# Side-chain chemistry at the surface of a JAB domain

How does a small helical protein grip a surface that is part oily and part charged? This site, on a JAB domain-containing protein from Chloroflexota, combined a helical face with nearby loops, and both carried aromatic and aliphatic side chains among acidic ones. A binder had to cover the nonpolar groups while leaving the polar ones with water or another partner.

Target sequence: MAKRPTALKIPRSILNQAYRQARRSFPNECCGWLSGSRDSDEVSRIRECVNAQSSGNHPTKPSRTAEIAYVFTSTDLIDLYHSLDTKMPARIIFHSHPNGRAYLSPTDRQVATSPWGDGPVYPVQQLVIGIDGDQIVEAALFSWSDEDLDFIEVDRYDGAHI

Starting design, an 88-residue minibinder: RAERIRRARRVALAALEFVVDRERRAGGGMGYPRLSRAQLDLVFEQLEKYYPPEAVAAARREREERDLGYGINEFWYFLVRFFSDFLQ

Structure prediction before any mutation:
């Protein structure tokens, strides 16, 4: 029997820190992760990462259809993997969309899903932050569902004037 | 079960980190998270420190059969998946 995933809790202060990173990176996408105690349903720390696609050479900057959401550097990936064996593992990966929309695109889903389609590449939930030139518009949290063999939206957040 | 996955994660991380650190010392580029063919071969050589050569050879064949990409994240997932099942 498949178990329904439940959203991890994100304190407003942590969410706002991710929002501020998204603002600093705009119009480029930002990325990072949120960590918390293995025994808790709530995250408590943020790691702001470097998006390896940040040079602006990616076709998304002039294009409405560009597909790569974000790319961690090898250094940040290694640190993420190290965290999984600690008391405070990465629990949520986040990135921003400069088009204001908080959704997992088909490309986001493909990149986050194993080549076998049987689970997420990272054992974490996904937070997407929609940002435009004026504000943080919205954010949404996605988790892998074994029942659906896909990511599903498990929570949604108001934006902010940041 | 969880213990086998944690062990496979530690081994995969050790092999990948060795290769990433080697690239950095050689003046490797932007920190972009993709391996060359040569780097991927070096990861498999490192895995022979932790697993029987036959198991590592089987992992090579499985990866080639599936035509997996050169992204570190895909390779991490593959290594953990393959070797956690192997250790059952």

The structures and binding effects described here were all inferred by computation, and none was observed in an experiment. Each trial made one change to the reference, meaning the best design up to that point.

## Helix 4 and the target's W116 loop

Trial 1 made the change Y77Q in the binder's helix 4. The tyrosine had packed against target S114, W116, P120 and V121 and formed a hydrogen bond with D118. The variant scored below the reference. Q77 still reached W116 and V121, but the other contacts disappeared. Elsewhere, binder N73 gained a hydrogen bond to target Y81, while binder L68 and N73 lost their packing on target P115 and Y122, respectively. Glutamine can form hydrogen bonds, but it probably lacked the broad, flat surface needed to cover this loop.

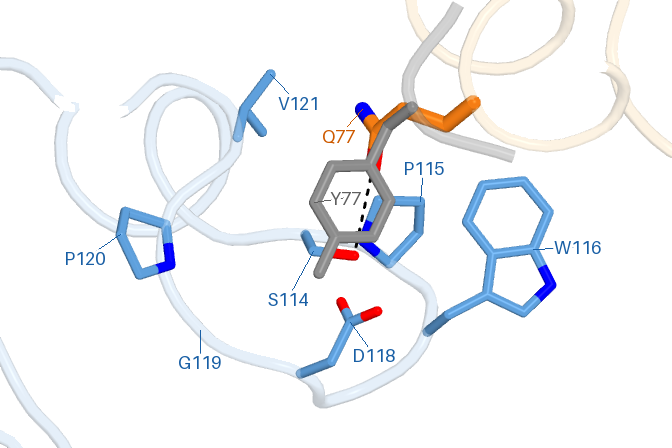
Y77Q beside target S114, W116, D118, P120 and V121, with the old side chain in gray, the new one in orange and target residues in blue. Here and below, any dashes link polar atoms that lie close in one sampled model; the text goes by what most predictions agree on, which may be fewer bonds.

Trial 2, Y77L, put leucine in place of the same tyrosine, with its loop packing and its bond to D118. This design was expected to be a weaker binder than the reference. L77 packed only on S114 and W116. Since both a polar and a nonpolar replacement fell short, tyrosine's advantage probably lay in combining a wide ring with a hydroxyl able to reach D118. The starting design remained the reference.

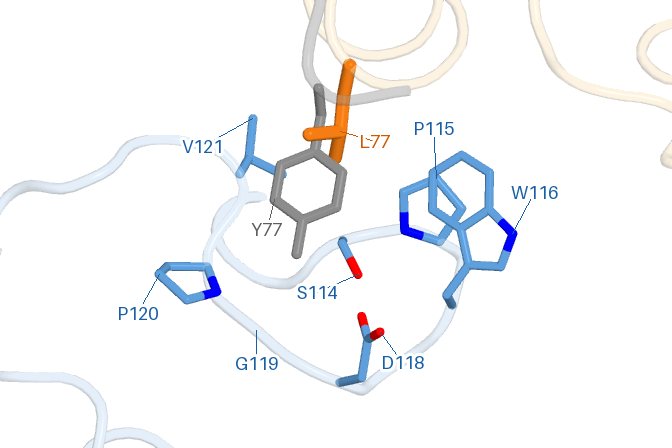
Y77L with target S114, W116, D118, P120 and V121.

## Helix 1 along the target's helical face

In trial 3 the change was R9L, at a helix 1 arginine that only grazed target P123. The variant scored far below the reference and was dropped. Its position on the target could not be modelled reliably, so no new contacts could be assigned, and the arginine's faint contact did not explain so large a loss.

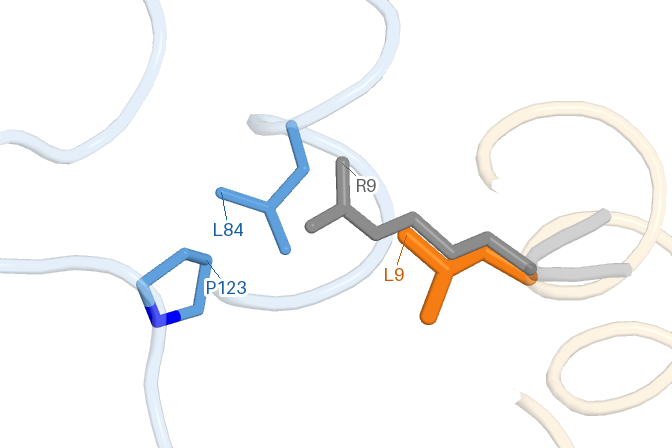
R9L, superimposed on the earlier design's pose, near target L84 and P123.

Trial 4 introduced L13A one turn farther along, where leucine had rested against target I78, Y81 and H82. The result was expected to be a much stronger binder and became the reference. A13 kept Y81 and H82 but no longer reached I78. Meanwhile helix 4 gained packing: binder I72 on target Y81, W76 on target Y122 and Y77 on target P115, although binder N73 loosened its contact with Y122. Leucine may have been too bulky for the gap, so that alanine, small and well suited to a helix, let the rest of the binder settle against the target.

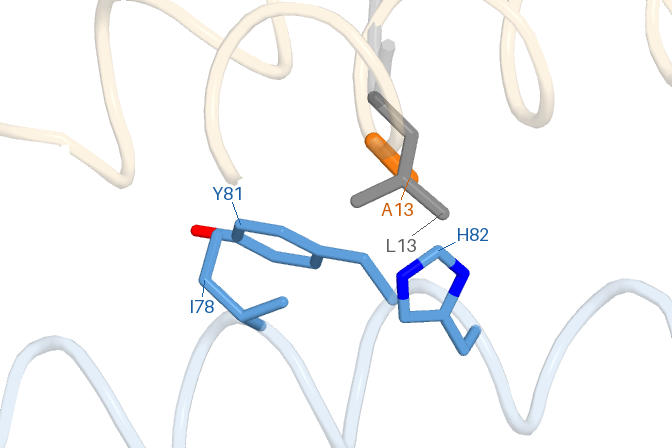
L13A facing target I78, Y81 and H82.

Trial 5 applied R9Q to this new reference, replacing the arginine at the edge of target P123 with a neutral polar residue. It scored well below the reference, so arginine stayed. Q9 merely brushed target D85, and binder Y32 lost its packing on target V71. Both leucine and glutamine removed a positive charge from a region near the acidic D85, which might have mattered, but the contacts did not establish a cause.

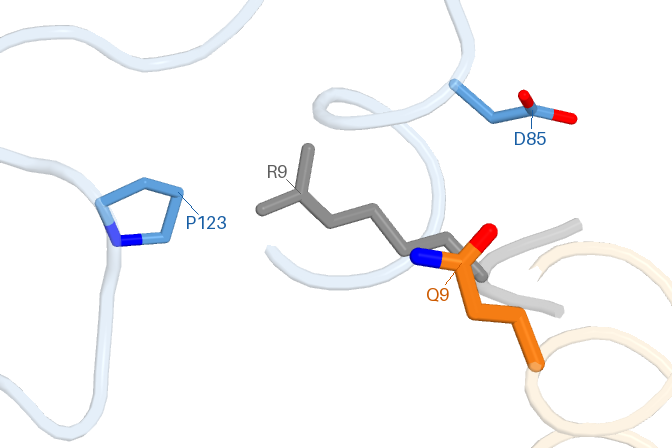
R9Q near target D85 and P123.

## Helix 4 and the binder's loop

Trial 6 tested W76F in helix 4, where the tryptophan lay against target Y81, L84 and Y122. A much weaker binder was predicted, and the change was discarded. F76 packed on Y81 alone, and binder Y32 again lost target V71. New hydrogen bonds involving backbone atoms, from binder Y32 to target S74 and from binder I72 and N73 to target Y81, did not compensate. The smaller ring was apparently unable to span the hydrophobic patch that the indole had covered.

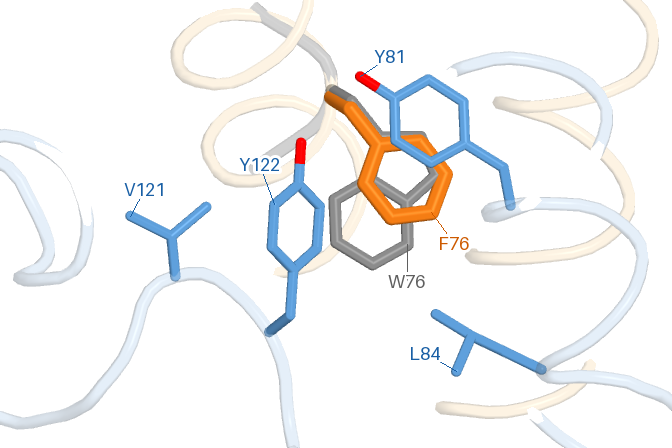
W76F among target Y81, L84, V121 and Y122.

Trial 7 moved to the loop after helix 1 with P33R. The proline had packed on target V71 and F72. With arginine there, the design scored below the reference and was not kept. R33 made only a glancing contact with target S74, and the backbone-to-backbone hydrogen bond between binder G31 and S74 was lost. Proline restricts backbone motion, so it likely helped position the loop as well as supplying a compact nonpolar surface.

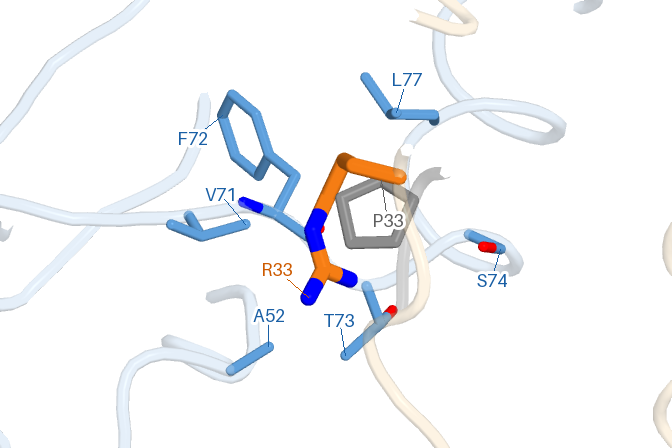
P33R near target V71, F72, T73, S74 and L77.

In trial 8, R81K altered a helix 4 arginine that packed on target W116 and formed a salt bridge with D118. The score was essentially unchanged, and the reference stood. K81 preserved both interactions, and binder E74 gained packing on target P115. Either residue seemed able to lay its hydrocarbon stem against the ring and deliver a positive charge to the aspartate.

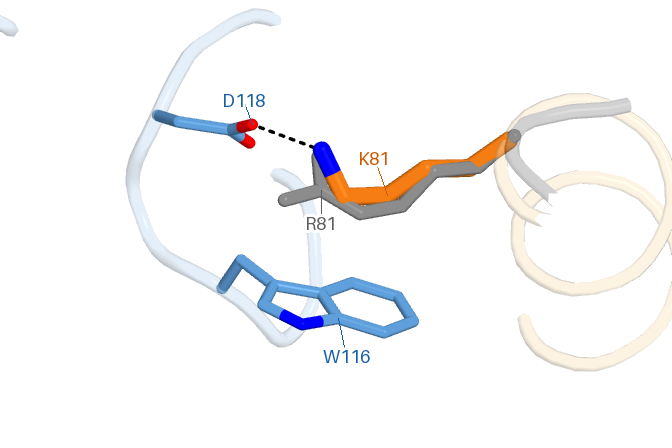
R81K with target W116 and D118.

Trial 9 returned to the loop with Y32K, exchanging a tyrosine that lay on target A52 and V71. The variant scored about level with the reference and was not adopted. K32 gave up that packing and only skimmed target S74. The ring's contacts therefore appeared to contribute little, which also suggested that losing V71 was not the main cause of the declines in trials 5 and 6.

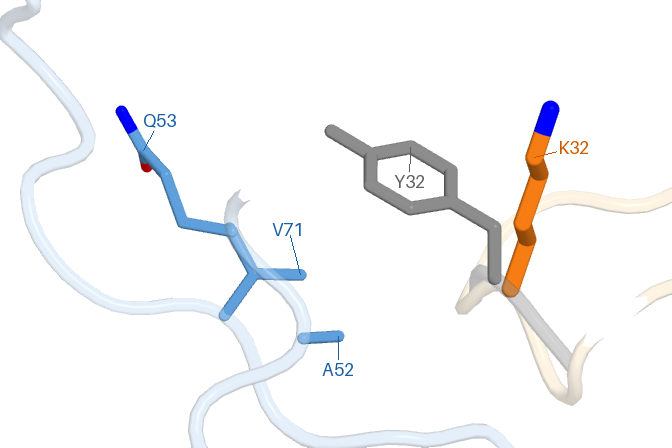
Y32K near target A52, Q53 and V71.

Trial 10, F78W, enlarged a helix 4 ring that packed against target W116. The design was expected to be a far weaker binder, so phenylalanine was retained. W78 made no consistent contact with the target, and binder Y32 lost V71 here too. The indole may not have fitted the space available to phenylalanine. More aromatic surface is useful only if the side chain can present it to a partner.

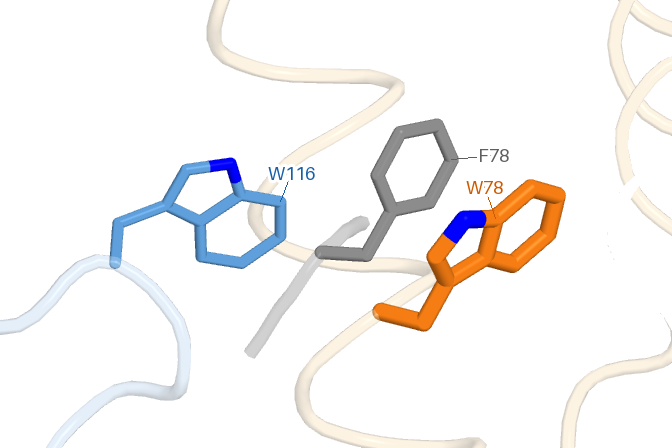
F78W and target W116.

Trial 11 made the change N73P near the start of helix 4. In the reference, this asparagine lightly touched target L77, Y81, V111, V121 and Y122. The variant scored above the reference and replaced it. P73 packed on L77, trading diffuse contacts for a definite nonpolar one. Proline often suits the first turn of a helix, where a backbone NH is not needed for helical hydrogen bonding, so it may have steadied this turn while removing a polar amide from hydrophobic surroundings.

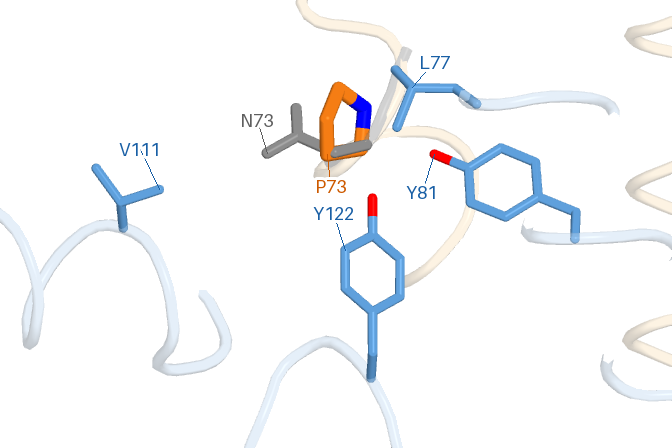
N73P among target L77, Y81, V111 and Y122.

## Positions across helices 2, 4 and 1

Trial 12 tried L40V in helix 2, at a leucine with no lasting target contact. Predicted binding hardly moved, and the reference kept its leucine. V40 also stayed clear of the target, though binder Y32 gained a hydrogen bond to target Q53. A modest trim away from the interface was apparently tolerated, and the added bond brought no evident benefit.

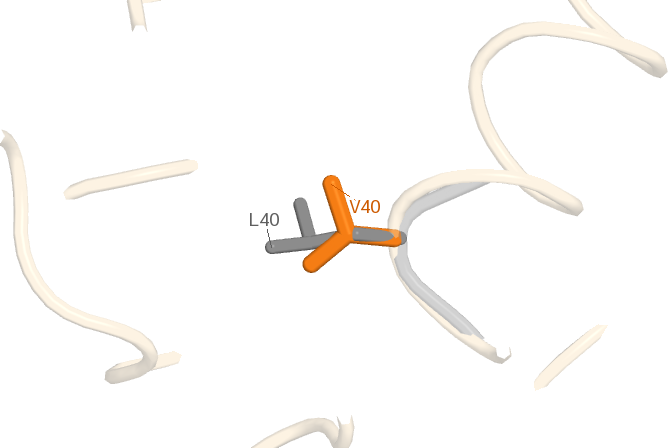
L40V, with no target residue near enough to be drawn.

Trial 13 exchanged isomers with I72L in helix 4, where isoleucine packed on target S74, L77 and Y81. The two designs scored about the same, leaving the reference in place. L72 kept S74 and L77 but lost Y81, while binder L68 gained packing on target W116. Nonpolar bulk probably mattered more here than the exact branching.

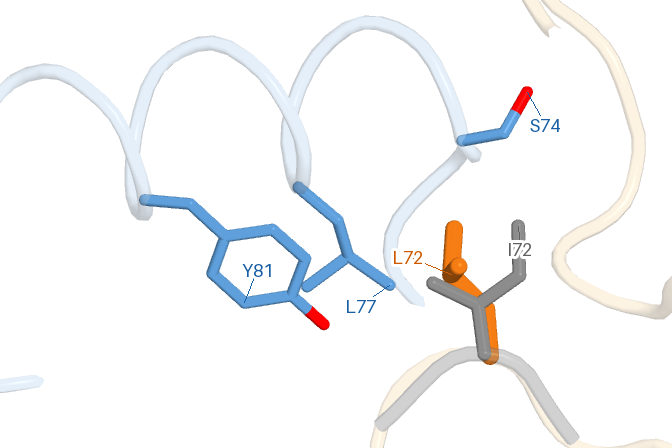
I72L against target S74, L77 and Y81.

In trial 14, F18Y added a hydroxyl to a helix 1 ring that made no regular contact with the target. The variant was expected to be neither a stronger nor a weaker binder, and it was set aside. Y18 did not engage the target either, so the hydroxyl presumably had nothing to add to the interface.

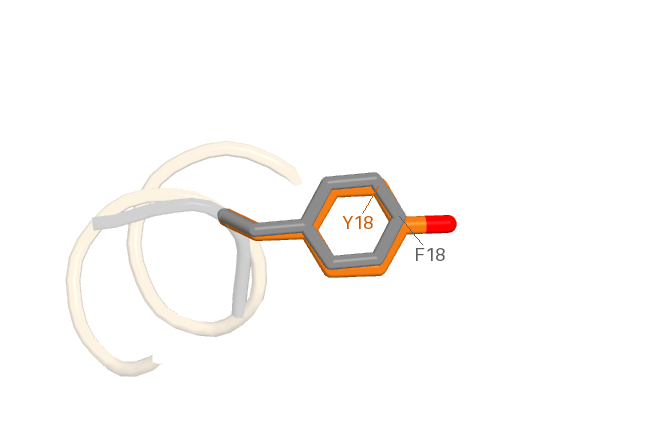
F18Y, which lies too far from the target for any of its residues to be shown.

Trial 15, E17Q, neutralized a helix 1 glutamate that packed on target I78 and H82 and hydrogen-bonded to H82. It scored on a par with the reference and was not carried forward. Q17 retained the hydrogen bond and the I78 contact but no longer packed on H82. Binder M30 gained a backbone-to-backbone bond with target T75, while binder Y77 lost target P115. The histidine seemed to accept a neutral partner about as readily as a charged one.

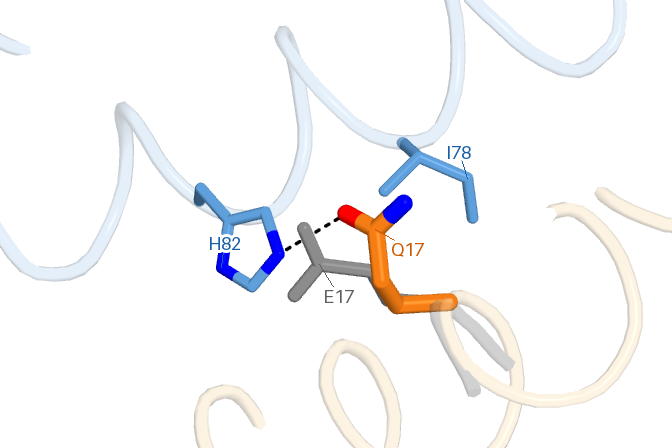
E17Q beside target I78 and H82.

## What the target wants from a binder

The best design overall carried L13A and N73P and scored far above the starting design.

Final sequence: RAERIRRARRVAAAALEFVVDRERRAGGGMGYPRLSRAQLDLVFEQLEKYYPPEAVAAARREREERDLGYGIPEFWYFLVRFFSDFLQ

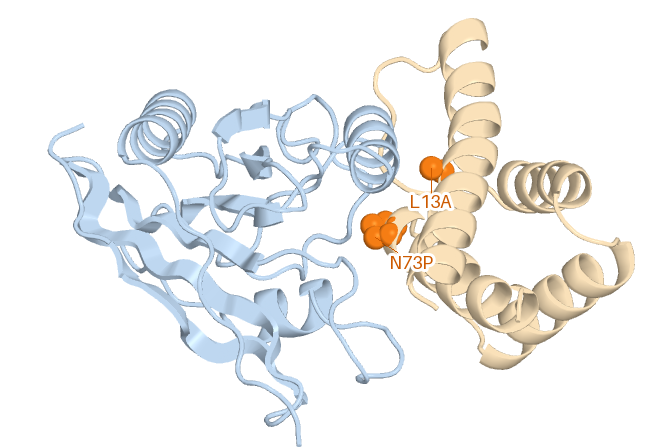
The whole final complex, with the target in pale blue, the binder in pale orange and the side chains that differ from the start as orange spheres.

The predictions favored a well-fitted aromatic face on the binder's helix 4: W76 spanning target Y81, L84 and Y122, Y77 covering the W116 loop and bonding to D118, and F78 against W116. Around it they favored proline at binder position 73, against target L77, and accepted either isoleucine or leucine at 72 and either arginine or lysine at 81.

On helix 1, the predictions favored a small residue at 13, facing target Y81, and arginine at 9, for reasons that remained uncertain. Glutamate or glutamine at 17 could partner target H82. In the binder's loop, they favored keeping P33, along with the G31 backbone bond to target S74. Binder R10 formed a salt bridge with target D85, and binder R6 sat near the like-charged target R38, but neither position was tested.

The changes to avoid, according to these predictions, were shrinking the ring at binder position 76, removing it at 77, enlarging it at 78, restoring leucine's bulk at 13, and replacing R9 or P33 with the residues tried here.